Q: The target is an FeS cluster biogenesis domain-containing protein from Lactobacillus.

Target sequence: MSNSESVKMNVKAGAADKIKKSVKDGQVVLLSLNDGSNKYSNIAGSCAAGTRFQFVVLDQQDPDFSLRVENNAGLDLYTSPAEMQYLGNDLVVDEKNAAISLADDSGVIDAAMTVSENN

Starting nanobody sequence: QWQLVESGGGLVQAGGSLRLSCTASGFTVSKKPMGWYRQTAGNEREWVALITAGGRILYADSVKGRFTISRDNAKNTVYLQMNSLKPEDTAVYYCTAYTPDERTGKSVQYWGQGTPVTVSS

Modelled complex:
Amino acid sequence: MSNSESVKMNVKAGAADKIKKSVKDGQVVLLSLNDGSNKYSNIAGSCAAGTRFQFVVLDQQDPDFSLRVENNAGLDLYTSPAEMQYLGNDLVVDEKNAAISLADDSGVIDAAMTVSENN
Amino acid sequence: QWQLVESGGGLVQAGGSLRLSCTASGFTVSKKPMGWYRQTAGNEREWVALITAGGRILYADSVKGRFTISRDNAKNTVYLQMNSLKPEDTAVYYCTAYTPDERTGKSVQYWGQGTPVTVSS
């Protein structure tokens, strides 16, 4: 018998506040690569070291992003297997100096995520 | 250069089991997320299972408790053990890997050729 692990994210209060400013009732949020690999990317390739991510705010859930991400910020949050290739355990989203960061148990993944209202 | 080859598909009666194999060449499976998708005629591909380089395992709700993904690093192979099969599991099953393109930094998804599975009632 296999038990699937859930995808969980700890969203710190400052980051939650910043993200929620862009999110209206009924909207969904995607954790999405921002590296040119998908239709939400607004950067073709990367000029900086490391993998780029963003939160994408949508009116309707995208079936390609079917992995529910449990979180403490009340976000209707999803991602996809493509993003999970870069994500380890113990995901934390934090805010420092007005930048939203994403980290896992191996350290910081993206120090300056964006929130995009894309739909 | 980099290839994924699936095998193990076939015809099985409902309630039966199959084990799919996906052998990689040109890269090591332990370093890449590996997964399975399936596709029925006329529909988009449906994600089935993923195992990460660190061993996190995720399944689509439709297969939880029936399918098990695993990895054999010595054989550079990923498996999908499919138990309690239903007619709605009939599809072509594809093995995938995800990796950044070293030249561009852009994520690239590699696909095998697919292995057909038919579950008869």

A: All structures and binding outcomes here are computed predictions, with no measurements behind them.

Q: With residues numbered sequentially along each chain, the first candidate is L50W, in the binder's CDR2. What does it do?

A: The starting design has no reliable placement on the target, so L50 has no contacts to describe. The change is predicted to weaken binding. The placement stays uncertain with tryptophan, leaving no structural explanation for the loss.

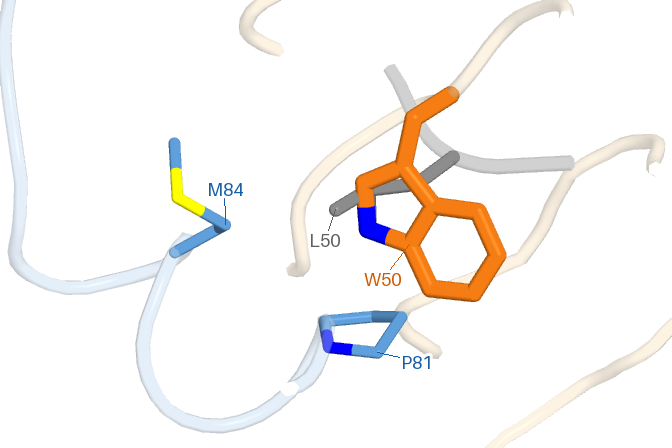
L50W near target P81 and M84, with the old side chain in gray, the new one in orange and target residues in blue. These views use one predicted model apiece and draw its polar contacts as dashes; a bond that most other predictions lack is treated as absent in the text.

Q: What about T99Q, in CDR3?

A: The partners of T99 are likewise unknown. This candidate is predicted to bind more weakly than the start. Glutamine offers a longer polar side chain, but the binder still finds no dependable position.

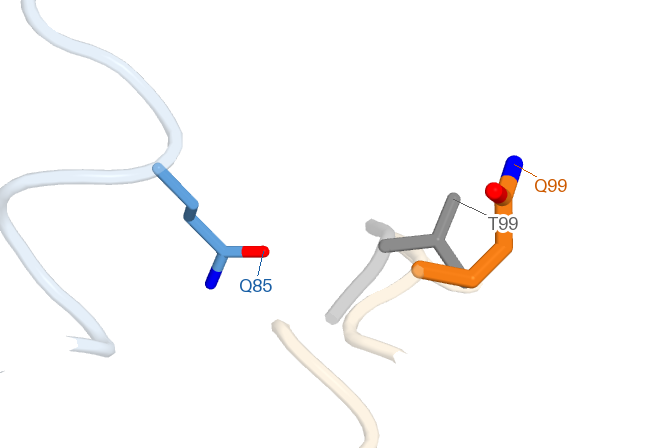
T99Q shown with target Q85.

Q: How does R56Y, in CDR2, fare?

A: No contacts can be assigned to R56 in the starting design. The change brings a predicted loss. It trades a positive charge for an aromatic ring, but with the complex still unresolved, the cause is unclear.

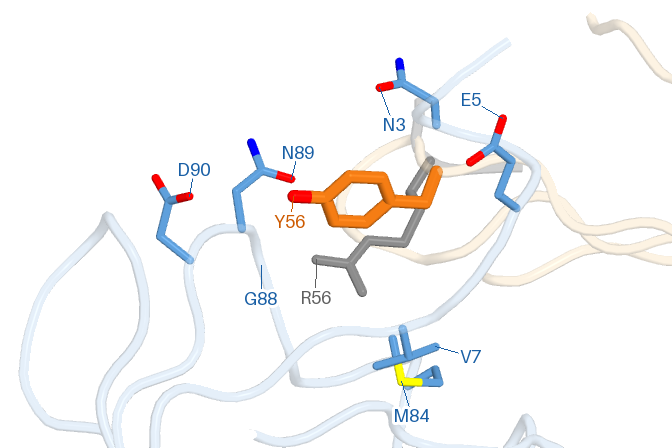
R56Y with target residues including E5, M84, G88 and N89.

Q: And P100W, in CDR3?

A: What the proline touches is uncertain at this stage. Tryptophan is predicted to weaken binding. Its large ring yields no convincing arrangement of the two proteins, so there are no contacts to interpret.

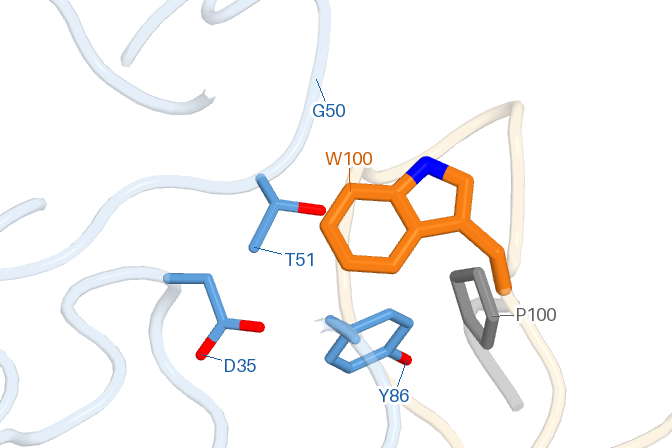
P100W alongside target D35, G50, T51 and Y86.

Q: Back at binder position 50, what happens with L50Y?

A: Again the leucine has no established partners, and the result is a predicted loss. Tyrosine leaves the binding mode in doubt, as tryptophan does, and the start remains the best design so far.

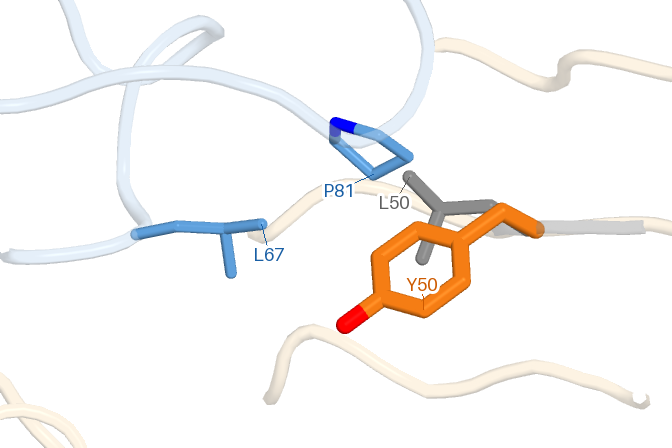
L50Y near target L67 and P81, with the old binder laid onto the new pose.

Q: What does S107T do in CDR3?

A: S107 cannot be placed against any particular target residue. With threonine, the nanobody is predicted to bind more tightly, and this becomes the best design so far.

The complex now has a well-defined pose. Binder T107 rests against target L33, forms hydrogen bonds with target D35 and Y86, and also bonds to D35 through its backbone. Threonine keeps serine's hydroxyl and adds a methyl group, which probably supplies nonpolar contact while helping to orient the hydroxyl.

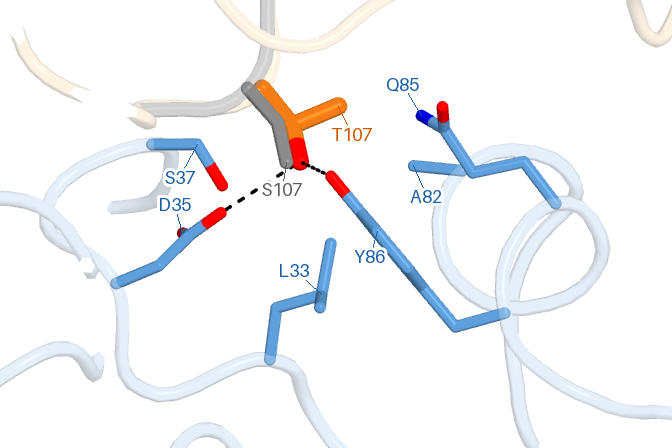
S107T among target residues including L33, D35 and Y86.

Q: With that change carried forward, what about R103Y in the same loop?

A: R103 makes no lasting contact with the target. Predicted binding is essentially unchanged, so arginine stays. Tyrosine finds no steady partner either, which suggests that this side chain lies outside the interface.

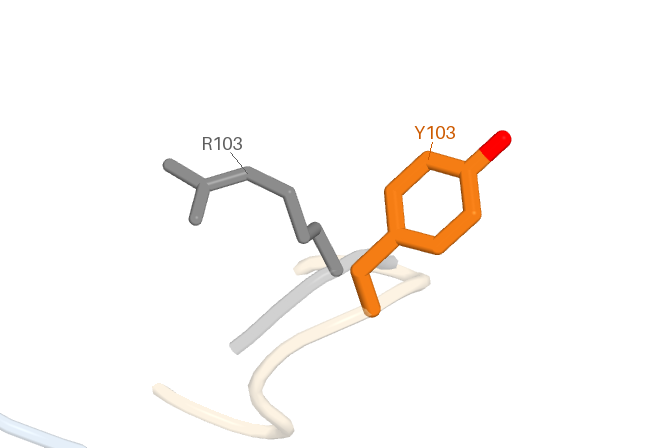
R103Y, with no target residue close enough to be drawn.

Q: How does P100R compare with the best design so far?

A: In that design, binder P100 only grazes target Q85 and Y86. Arginine gives a predicted gain and is kept. It lies against target Y86, so its long side chain probably covers surface that proline can hardly reach. Removing proline may also let the loop adjust its backbone.

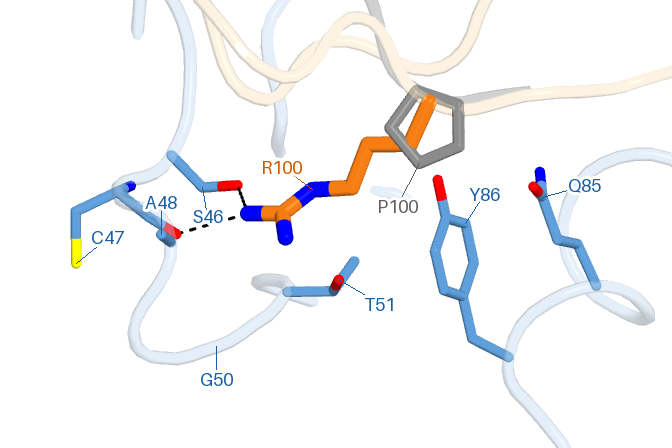
P100R with target residues including T51, Q85 and Y86.

Q: On the binder carrying T107 and R100, what comes of K106R in CDR3?

A: K106 sits against target G36. The change makes little predicted difference and is not adopted. Arginine touches target G36 and S37 and forms a hydrogen bond to the G36 backbone, while the backbone of binder T99 gains one to target Q85. These additions may only repay the cost of displacing water from polar groups.

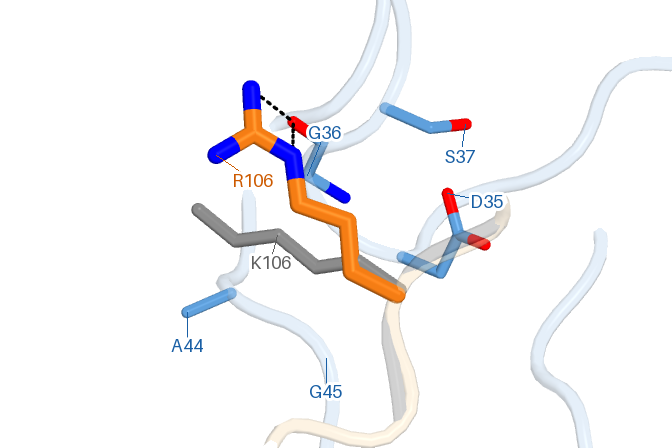
K106R beside target D35, G36, S37, A44 and G45.

Q: What about Y98I, also in CDR3?

A: Y98 lies against P81 and A82 in a target helix. Isoleucine is predicted to weaken binding greatly, and the binder no longer has a trustworthy placement. A short, branched side chain probably cannot replace the broad, flat surface that tyrosine presents to the helix, even though it is hydrophobic.

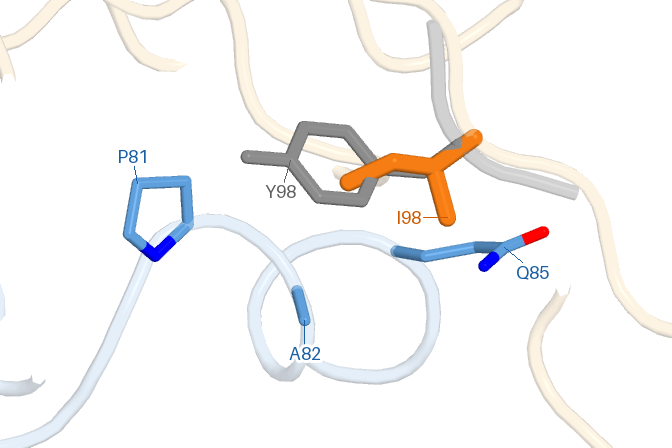
Y98I near target P81, A82 and Q85, with the variant laid onto the earlier design's pose.

Q: R100D reverses a charge on the binder. What follows?

A: R100 leans on target Y86. The aspartate candidate is predicted to bind more weakly. It still touches Y86 and even adds a hydrogen bond to it, so the contacts alone do not explain the loss. The site may prefer a longer side chain, a positive charge or both.

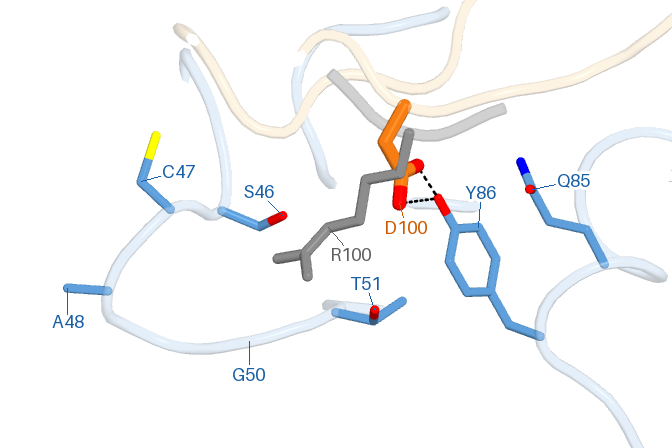
R100D with target residues including S46, T51 and Y86.

Q: How does L50F fare in CDR2?

A: In the best design so far, L50 nestles against target P81 and M84. Phenylalanine brings a large predicted loss. It keeps the contact with P81 but loses M84, and binder R56 also comes away from target E5 and M84. With tryptophan and tyrosine also disfavored in the starting design, the likely lesson is that aromatic rings fit this spot less well than leucine.

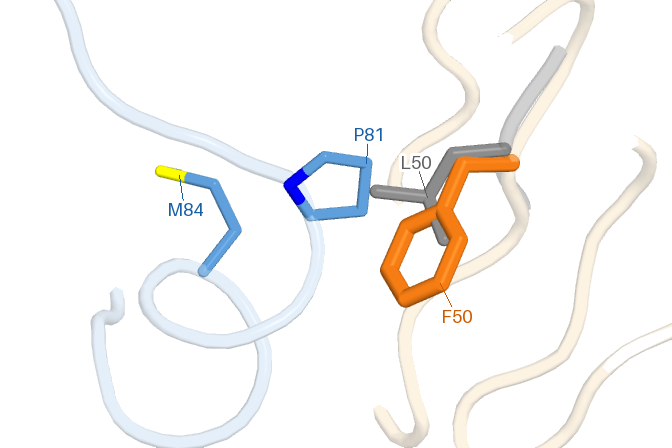
L50F next to target P81 and M84.

Q: What does R100K do?

A: It replaces the binder arginine that contacts target Y86. Predicted binding stays about level, and R100 is retained. Lysine keeps the Y86 contact and forms a hydrogen bond to target T51, while binder G105 loses its backbone bond to target S46. Set beside proline, aspartate and the earlier tryptophan, this suggests that either long, flexible, positive side chain suits the position.

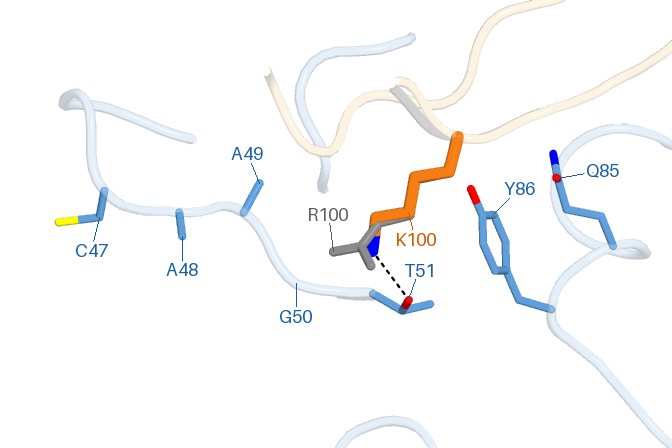
R100K among target residues including G50, T51 and Y86.

Q: And T107V, in CDR3?

A: T107 touches target L33 and forms hydrogen bonds with target D35 and Y86. With valine, the nanobody is predicted to bind far more weakly, and its pose becomes uncertain. Valine has nearly the same shape but carries a methyl in place of the hydroxyl. Since serine also falls short, the site seems to need threonine's hydroxyl and methyl together.

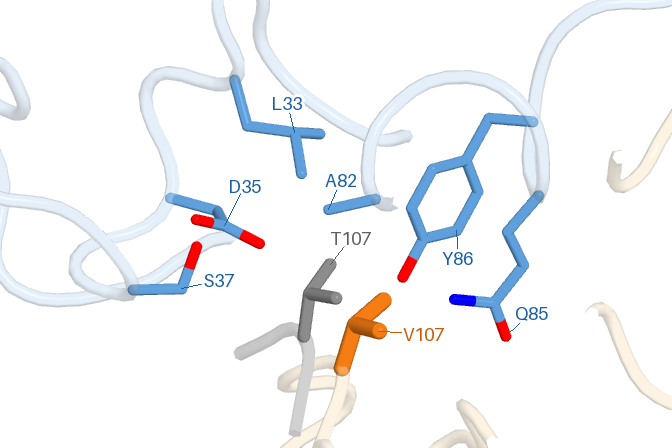
T107V near target L33, D35 and Y86, with the variant laid onto the earlier design's pose.

Q: What happens with P33L, in the binder's CDR1?

A: Binder P33 contacts target Q85. Leucine is predicted to strengthen binding greatly, making this the best design so far. It keeps Q85 and also reaches target M84, and the backbone of binder T99 gains a hydrogen bond to Q85. Meanwhile, binder R56 loses its hydrogen bond to target N89, and binder L58 parts from target L67. Better hydrophobic coverage of the helix probably outweighs those losses.

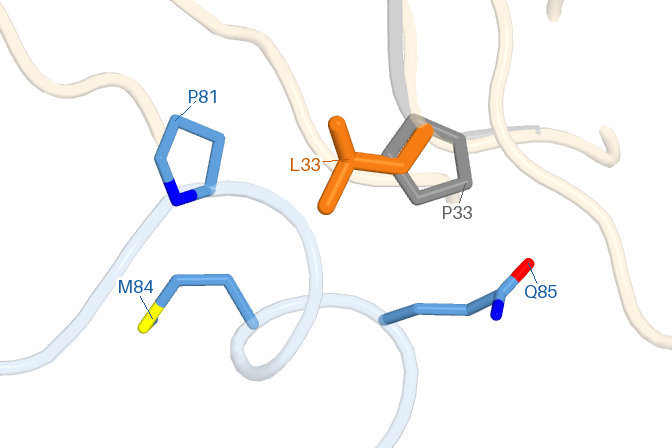
P33L beside target P81, M84 and Q85.

Q: With that leucine in place, what about K106Y in CDR3?

A: K106 still rests on target G36. Tyrosine produces a predicted loss, so lysine stays. The ring touches target G36 and G45, and binder Y98 gains contact with target Q85, but binder T107 loses its backbone hydrogen bond to target D35. Accommodating the ring may shift the neighboring threonine, a cost that the more flexible arginine appears to avoid.

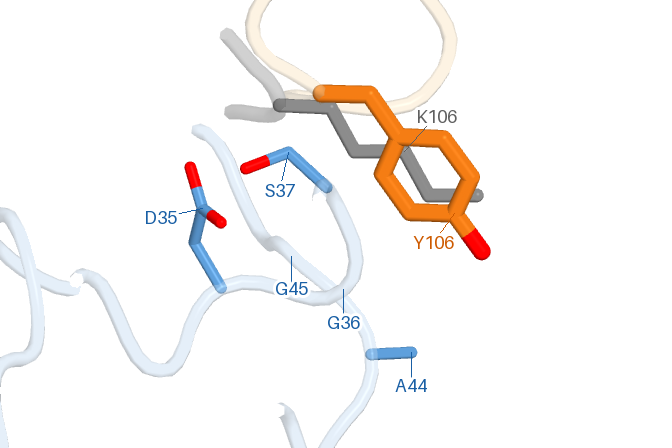
K106Y with target residues including D35, G36 and G45.

Q: Which design is best overall?

A: It is the one combining S107T, P100R and P33L, which is predicted to bind far more tightly than the start and has a confidently modelled interface.

Final sequence: QWQLVESGGGLVQAGGSLRLSCTASGFTVSKKLMGWYRQTAGNEREWVALITAGGRILYADSVKGRFTISRDNAKNTVYLQMNSLKPEDTAVYYCTAYTRDERTGKTVQYWGQGTPVTVSS

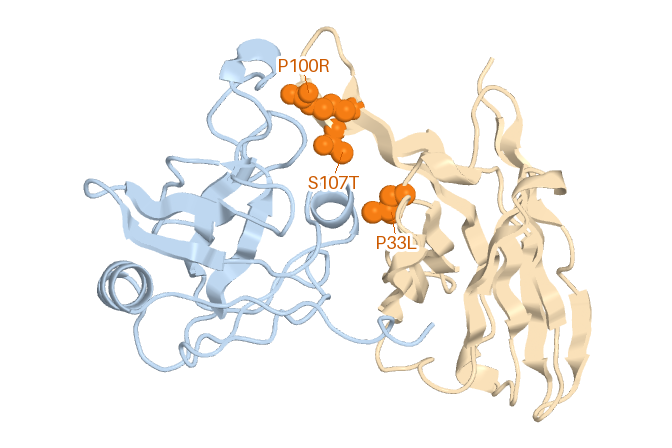
The whole final complex, with the target in pale blue, the binder in pale orange and side chains that differ from the start as orange spheres.

Q: What does this target want from a binder?

A: The predictions favor close coverage of the target helix around P81 to Y86. On the binder, that means leucine at 33 against target M84 and Q85, leucine at 50 against P81 and M84, and tyrosine at 98 over P81 and A82. They also favor threonine at binder position 107, pairing nonpolar contact on target L33 with hydrogen bonds to target D35 and Y86. Arginine or lysine suits both binder position 100, beside target Y86, and 106, beside target G36.

Binder W47, R56, L58 and Y59 extend the modelled interface, as do backbone hydrogen bonds from binder T99, T104 and G105, though the side chains these positions need are less clear.

The changes to avoid, going by the predictions, are aromatic rings at binder position 50, isoleucine at 98, aspartate or proline at 100, tyrosine at 106, and serine or valine at 107. Extra contacts alone do not ensure a predicted gain, especially if they disturb the hydrogen bonds of binder T107.